Fitting a nanobody to a ray cystatin

A glutamate sits on a helix of cystatin-2-like, a protein from the stingrays and their relatives (Myliobatiformes). With aspartates on one side and hydrophobic residues on the other, it marks the site targeted by the nanobody in this series of mutations. All structures and binding outcomes here are computed, and none has been measured.

The target sequence: MDRVLVLVVLLGAAAAAAEEERPPFLLGGLSPVPTDDPEVVNAIRVAEENFNRRSNDVSYTAVYNVTSAQIQVVEGLMYHLNLELRTTVCRKNEPDLRNCPFHQDPQHAKRMTCRFKVWYRPWVGPMEVNESQCTGVLK

The starting nanobody: QVQLQESGGGLVQPGGSLRLSCAASGSVSGIYKVGWYRQPPGKQREWVATIYDDGSTKYADSVKGRFAISRDNAKNTVYLQMNDLKPEDTAVYYCNAIGRVWSSWGQGTQVTVSS

Here is the predicted structure of the unmutated complex.
């Protein structure tokens, strides 16, 4: 299959271009997906776990906000997540990290904006992070 | 390519029931899951219910016990039975089917719950 260039149309000025939107059944297209969808919720958890596994920080970092979620059908599902992550008061090696408070003082908390691609082929196995990029620091 | 068509929407009083249908046509083999989503007036699209290829189901908390998703493989149709409807269930309802290398959305069907 030839390389398909994905034309990303930003919101706002793209309202008129929505009439040319490709139907969701076209391969390689990005479409918004509700962030409460259960597989999106799981993809966010997988991204958070991946970040902490790769980070050198002793503090656990949790997702603070889900800025956007998009789905792309390739072979399987590619979840494109834009996330805000912030450090918590917990250490990574604590036995229960589900309810860790974020730092109250923003001067001591690290804040990142991260983009993840989470790939899921249900016939192969669990979700896996295909790509991640984080920018932004602190405060 | 798989095409989806929703039907069964309409105007209903609070406490009433509707049954939505999502009929699939085209190359329908290999469906992994079918989901129902809704977009209330002025709000973002939200997830409602999903049925998977193994027959398992999941529901949003706001609809548990009132809505039931099911399928008829002979007709390639997924249903959403909606009981005890409330004004907050007013939305355009969309179905989405996901296969290994494809995804398809229906065009939506309006559900209005009003006295």
């Amino acid at each position: 299959m030839d390389r398909v260039l994905v034309l990303v149309v930003l919101l706002g000025a793209a309202a008129a271009a929505a009439e040319e939107e490709r139907p969701p059944f076209l391969l390689g297209g990005l479409s918004p997906v509700p962030t409460d969808d259960p597989e999106v919720v799981n993809a966010i958890r997988v991204a958070e776990e991946n970040f902490n596994r790769r980070s050198n920080d002793v503090s656990y970092t949790a997702v603070y906000n889900v800025t956007s979620a998009q789905i792309q059908v390739v072979e399987g599902l590619m979840y494109h997540l834009n996330l805000e992550l912030r450090t918590t008061v917990c250490r990574k090696n604590e036995p229960d990290l589900r309810n860790c408070p974020f730092h109250q003082d923003p001067q001591h908390a690290k804040r990142m904006t991260c983009r993840f691609k989470v790939w899921y082929r249900p016939w192969v196995g669990p979700m896996e992070v295909n790509e991640s990029q984080c920018t932004g620091v602190l405060k | 390519q798989v095409q989806l068509q929703e039907s069964g929407g309409g105007l209903v009083q609070p406490g009433g029931s509707l049954r939505l249908s999502c009929a699939a046509s085209g190359s329908v083999s290999g469906i992994y899951k079918v989901g129902w989503y809704r977009q209330p007036p002025g709000k973002q699209r939200e997830w409602v219910a999903t049925i998977y290829d193994d027959g398992s189901t999941k529901y949003a908390d706001s609809v548990k016990g009132r809505f039931a998703i099911s399928r008829d493989n002979a007709k390639n149709t997924v249903y959403l039975q909606m009981n005890d409807l409330k004004p907050e269930d007013t939305a355009v309802y969309y179905c989405n089917a996901i296969g290994r290398v494809w995804s398809s959305w229906g065009q939506g069907t309006q559900v209005t719950v009003s006295s």

Residues are numbered sequentially along each chain, not by an antibody scheme. That glutamate is the target's E39, and at the start it meets the nanobody's Y32 and K33 in CDR1 and Y52 in CDR2. Framework residues Y37, R45, W47 and K58 cover the target's stretch from P34 to P38, while CDR3 reaches its G76, L77 and W123. Each variant is made from the best design so far, called the template, and compared with it.

Changing W to D at position 102, in CDR3, leaves predicted affinity about the same. The tryptophan only grazes the target's L27 and V73, and the aspartate grazes V73. The nanobody shifts, and its Y32 and K33 stop packing against the target's E39, with no clear net cost. The template keeps W102.

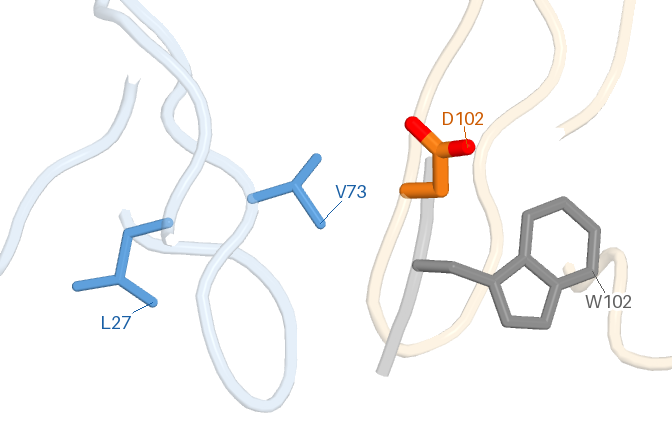
W to D at position 102, with the old side chain in gray, the new one in orange and the target's L27 and V73 in blue. Here and below, any dashes link polar atoms that lie close in one sampled model; the text counts only contacts that most of the models share.

With K to G at position 33, the modelled interface deteriorates sharply. The lysine forms salt bridges with the target's D37 and E39, whereas the glycine variant cannot be placed reliably on the target. Losing the positive charge that complements these acids is a likely cause, and K33 stays.

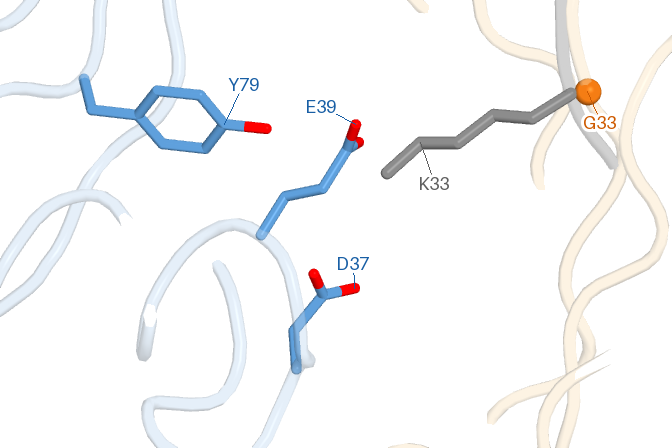
K to G at position 33, overlaid on the template's pose, with the target's D37, E39 and Y79.

The mutation of I to F at position 98, in CDR3, gives a much poorer predicted binder. Isoleucine rests against the target's L77, but with phenylalanine no dependable binding arrangement emerges. Both are hydrophobic, so the trouble may be the size and shape of the ring. I98 is retained.

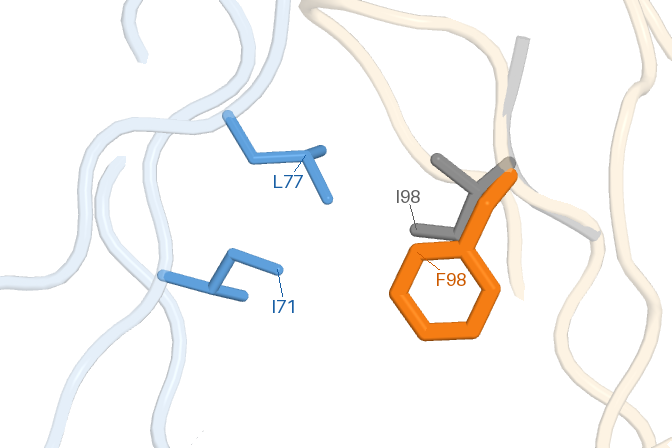
I to F at position 98, overlaid on the template's pose, with the target's I71 and L77.

For K to R at position 33, the predicted effect is roughly neutral. Arginine reproduces the lysine's salt bridges to the target's D37 and E39, along with its packing against E39. Either long, positive side chain appears to serve, and the template keeps lysine.

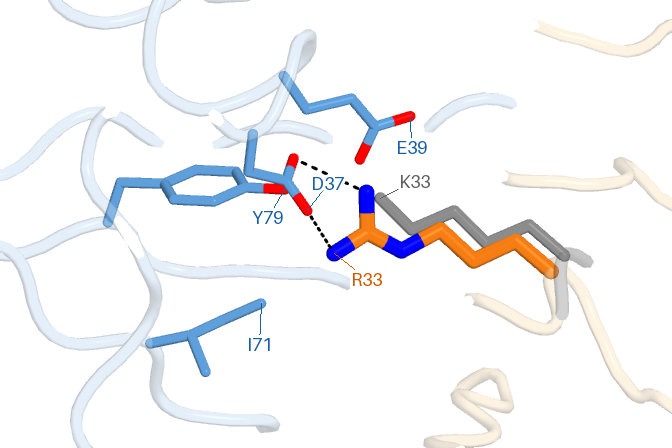
K to R at position 33, with the target's D37, E39, I71 and Y79.

Changing V to T at position 101, in CDR3, is expected to enhance affinity. Valine brushes the target's L27, V73 and V74, and threonine brushes just V73 and V74. The swap puts a hydroxyl in place of a methyl group, but such faint contacts do not explain the gain. T101 joins the template.

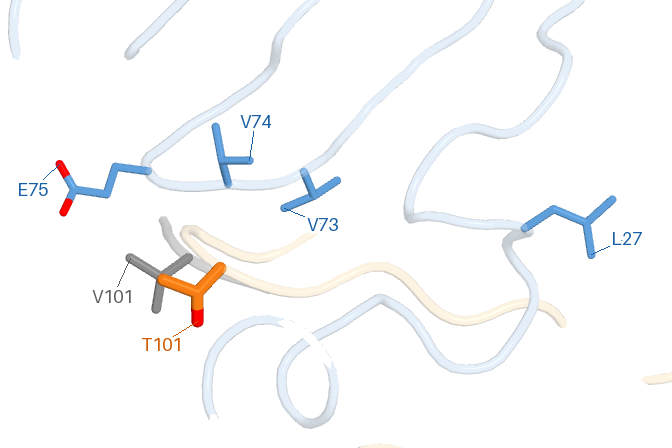
V to T at position 101, with the target's L27, V73, V74 and E75.

With Y to F at position 32, the modelled interface improves. Tyrosine hydrogen-bonds to the target's E39 and lies against E39, L77 and P122. Phenylalanine lacks the hydroxyl for that bond, and its ring meets E39, Y120 and P122. Meanwhile, the nanobody's Y52 gains a hydrogen bond and packing with E39. The glutamate thus keeps a hydrogen-bonding partner, perhaps leaving position 32 free to fit the hydrophobic patch. F32 is carried forward.

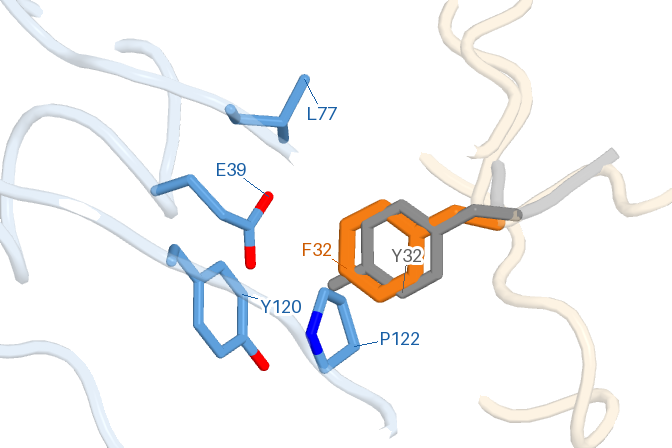
Y to F at position 32, with the target's E39, L77, Y120 and P122.

After T to I at position 57, in CDR2, predicted affinity is essentially unchanged. Neither side chain makes lasting contact with the target, which probably explains why added hydrophobicity matters so little here. T57 remains.

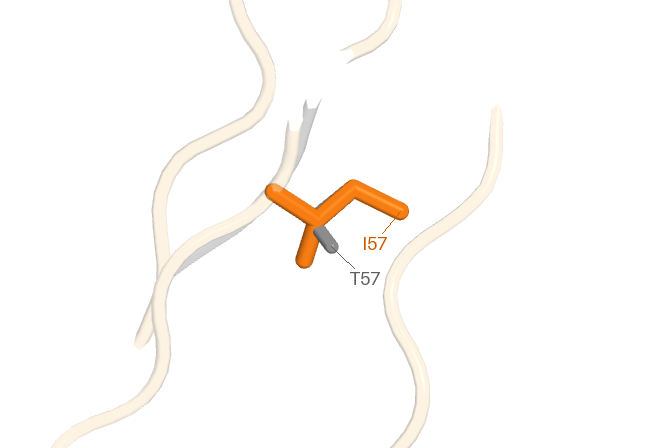
T to I at position 57, with no target residue near enough to draw.

Changing F to V at position 32 has a negative predicted effect. Where the ring touches the target's E39, Y120 and P122, valine reaches only P122. It seems too short to span the patch, and the template keeps F32.

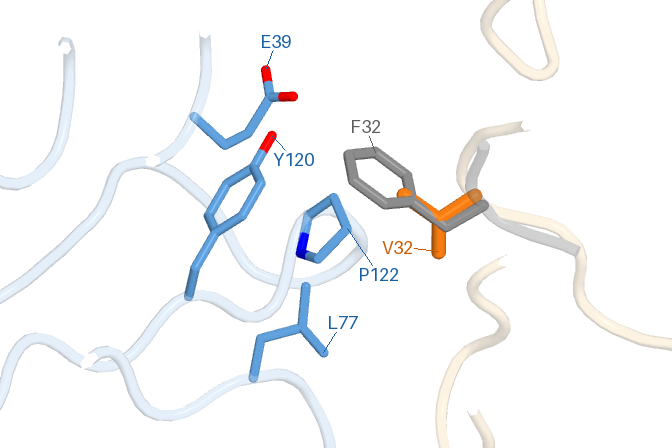
F to V at position 32, with the target's E39, L77, Y120 and P122.

The variant with F to L at position 32 is a poorer predicted binder. Leucine keeps the target's P122 but trades E39 and Y120 for W123 as the nanobody changes position. This suggests that a branched aliphatic chain cannot stand in for a flat ring, even when it is longer than valine. The template is unchanged.

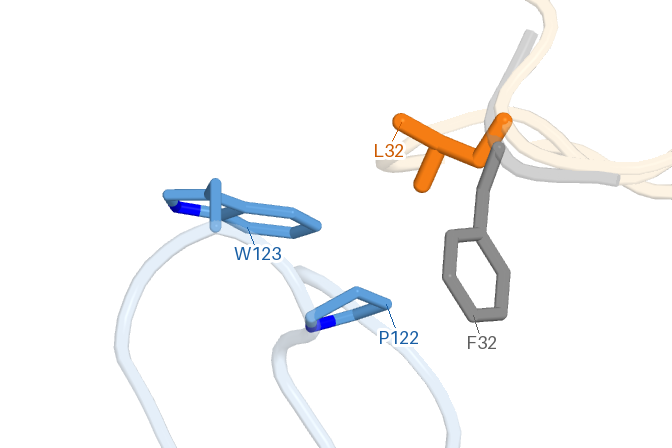
F to L at position 32, with the template overlaid on the new pose beside the target's P122 and W123.

With S to M at position 103, in CDR3, predicted affinity is higher. Serine scarcely reaches the target's V73, while methionine settles against I71. The nanobody's framework residue W105 also gains a hydrogen bond to the target's S31. A long, flexible, nonpolar side chain plausibly covers hydrophobic surface that serine leaves unused. This variant becomes the template.

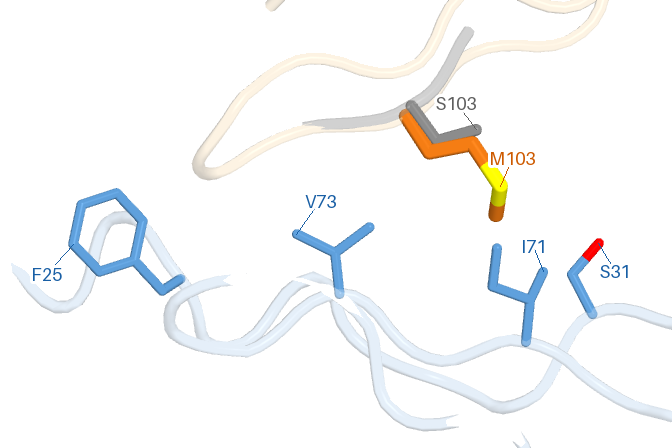
S to M at position 103, with the target's F25, S31, I71 and V73.

Changing Y to F at position 52 is expected to reduce affinity greatly. Tyrosine hydrogen-bonds to the target's E39 and presses against it, but phenylalanine hardly meets it. The pose moves, and although the nanobody's M103 picks up the target's V73, its F32 loses Y120 and its K33 loses the salt bridge to E39. The hydroxyl, dispensable at position 32, here appears to hold the surrounding contacts in register. Y52 stays.

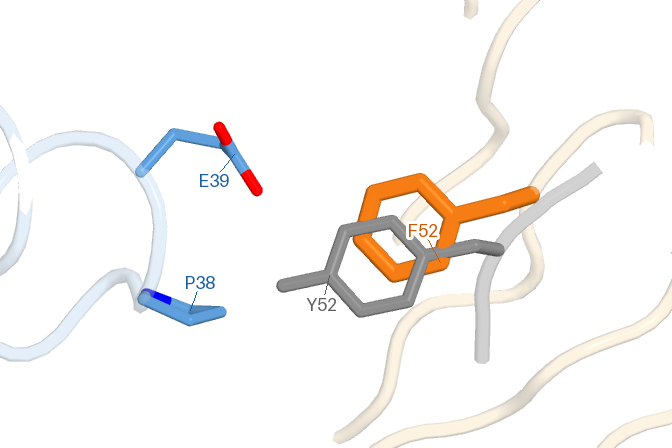
Y to F at position 52, with the target's P38 and E39.

The mutation of R to Y at position 100, in CDR3, makes little difference to predicted affinity. Both residues lie against the target's W123, though the tyrosine variant lacks the backbone-to-backbone hydrogen bond with its G76. Arginine and tyrosine each end in a flat group, which may suit the tryptophan similarly well. The template keeps R100.

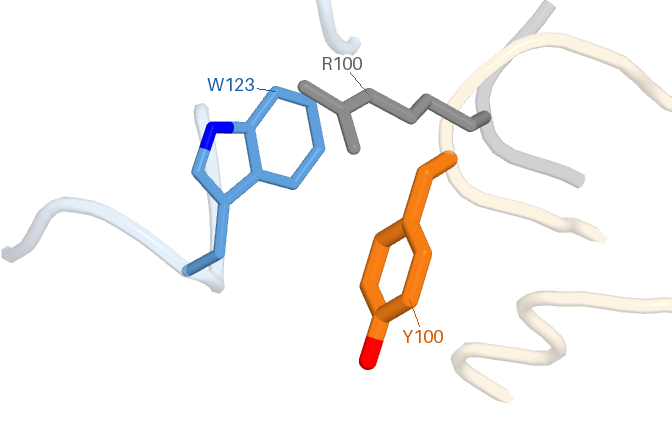
R to Y at position 100, with the target's W123.

With I to T at position 98, predicted affinity is much lower. Threonine still contacts the target's L77. Elsewhere, the nanobody's W105 loses its hydrogen bond to the target's S31, and M103 gains contact with the target's V73. These changes only partly explain so large a drop, but a smaller, polar residue is probably a poor partner for leucine. Taken with the phenylalanine result, this suggests that both shape and hydrophobicity matter. I98 is kept.

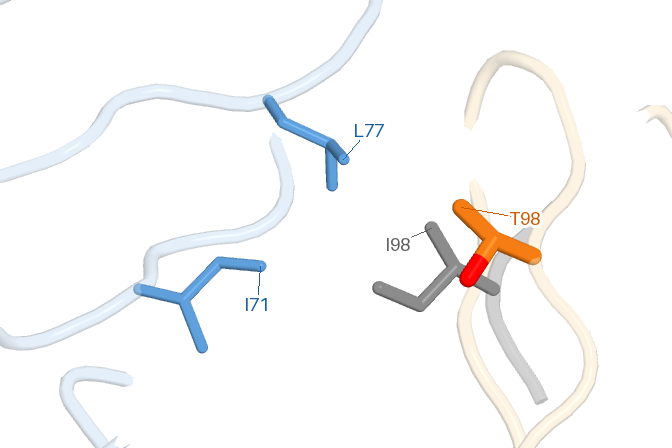
I to T at position 98, with the target's I71 and L77.

After F to M at position 32, the modelled interface deteriorates. In the current template, the ring contacts the target's E39, L77, Y120 and P122. Methionine, like leucine, ends up against P122 and W123 in an altered pose. Length and flexibility apparently do not replace an aromatic face, so F32 remains.

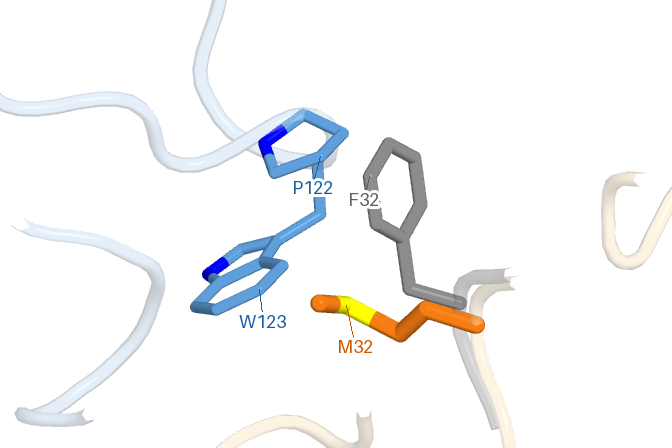
F to M at position 32, with the template overlaid on the new pose beside the target's P122 and W123.

For K to S at position 33, the predicted effect is strongly negative. Without the lysine that bridges the target's D37 and E39, the nanobody's placement becomes uncertain. Serine is polar but short and uncharged, so this fits the inference from glycine and arginine that the site needs a positive charge with reach. The template retains K33.

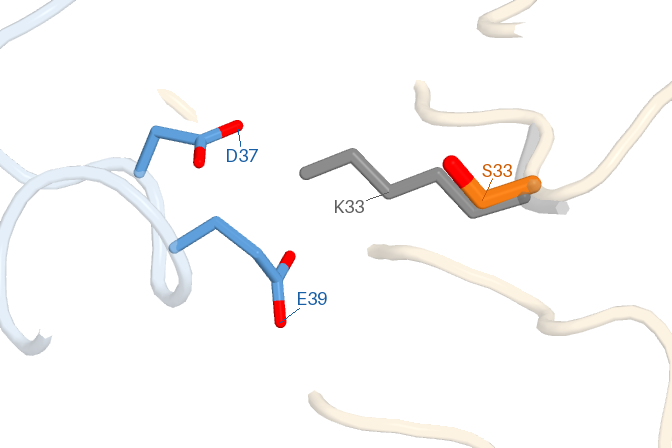
K to S at position 33, overlaid on the template's pose, with the target's D37 and E39.

The variant with F to D at position 32 is a far poorer predicted binder. The ring's packing against the target's E39, L77, Y120 and P122 disappears, and aspartate forms no stable contact in its place. A short, negative side chain is probably ill suited to both the hydrophobic patch and the neighboring glutamate. F32 is kept.

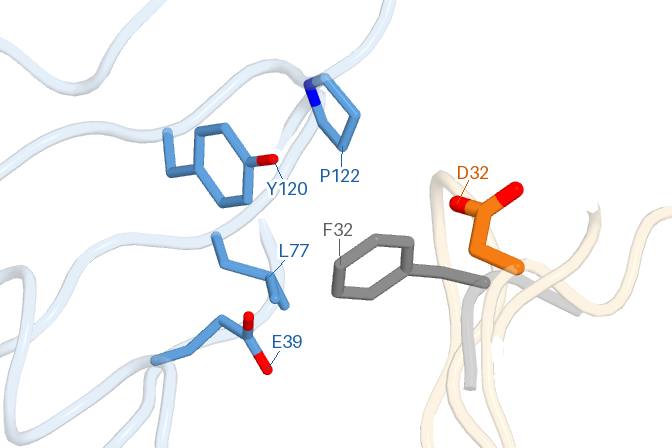
F to D at position 32, with the target's E39, L77, Y120 and P122.

The best design overall combines V to T at position 101, Y to F at position 32 and S to M at position 103. It is a far better predicted binder than the starting nanobody, and its interface is modelled with confidence.

Its sequence: QVQLQESGGGLVQPGGSLRLSCAASGSVSGIFKVGWYRQPPGKQREWVATIYDDGSTKYADSVKGRFAISRDNAKNTVYLQMNDLKPEDTAVYYCNAIGRTWMSWGQGTQVTVSS

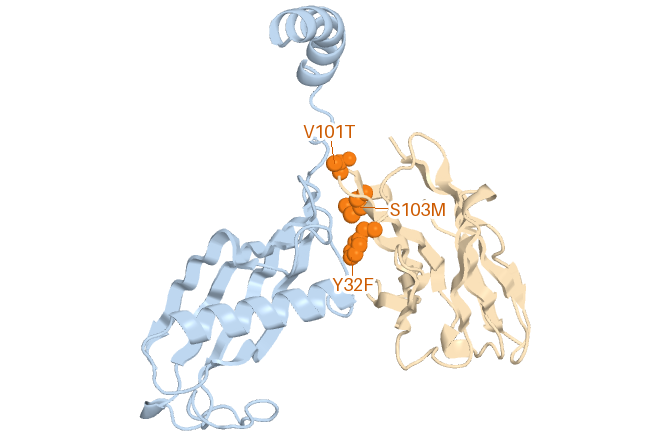
The final complex, with the target in pale blue, the nanobody in pale orange and the side chains that differ from the start as orange spheres.

Against this target, the predictions favor a binder that satisfies the acidic residues and fits the hydrophobic surface beside them. The target's D37 and E39 call for lysine or arginine at nanobody position 33, with a tyrosine at 52 offering its hydroxyl to E39. Phenylalanine is the best of the residues tried at 32, spanning the target's E39, L77, Y120 and P122. Isoleucine at 98 suits the target's L77, and methionine at 103 reaches its I71. Threonine is preferred over valine at 101, for reasons the contacts leave open.

Around this core, the nanobody's Y37, R45, W47 and K58 hold the target's P34 to P38 stretch, and its W105 bonds to the target's S31, though no variant tests these residues. Positions 57, 100 and 102 tolerate the mutations tried. The predictions argue against small, uncharged residues at 33, removing the hydroxyl at 52, aliphatic or especially acidic replacements for the ring at 32, and either a bulky ring or a small polar side chain at 98.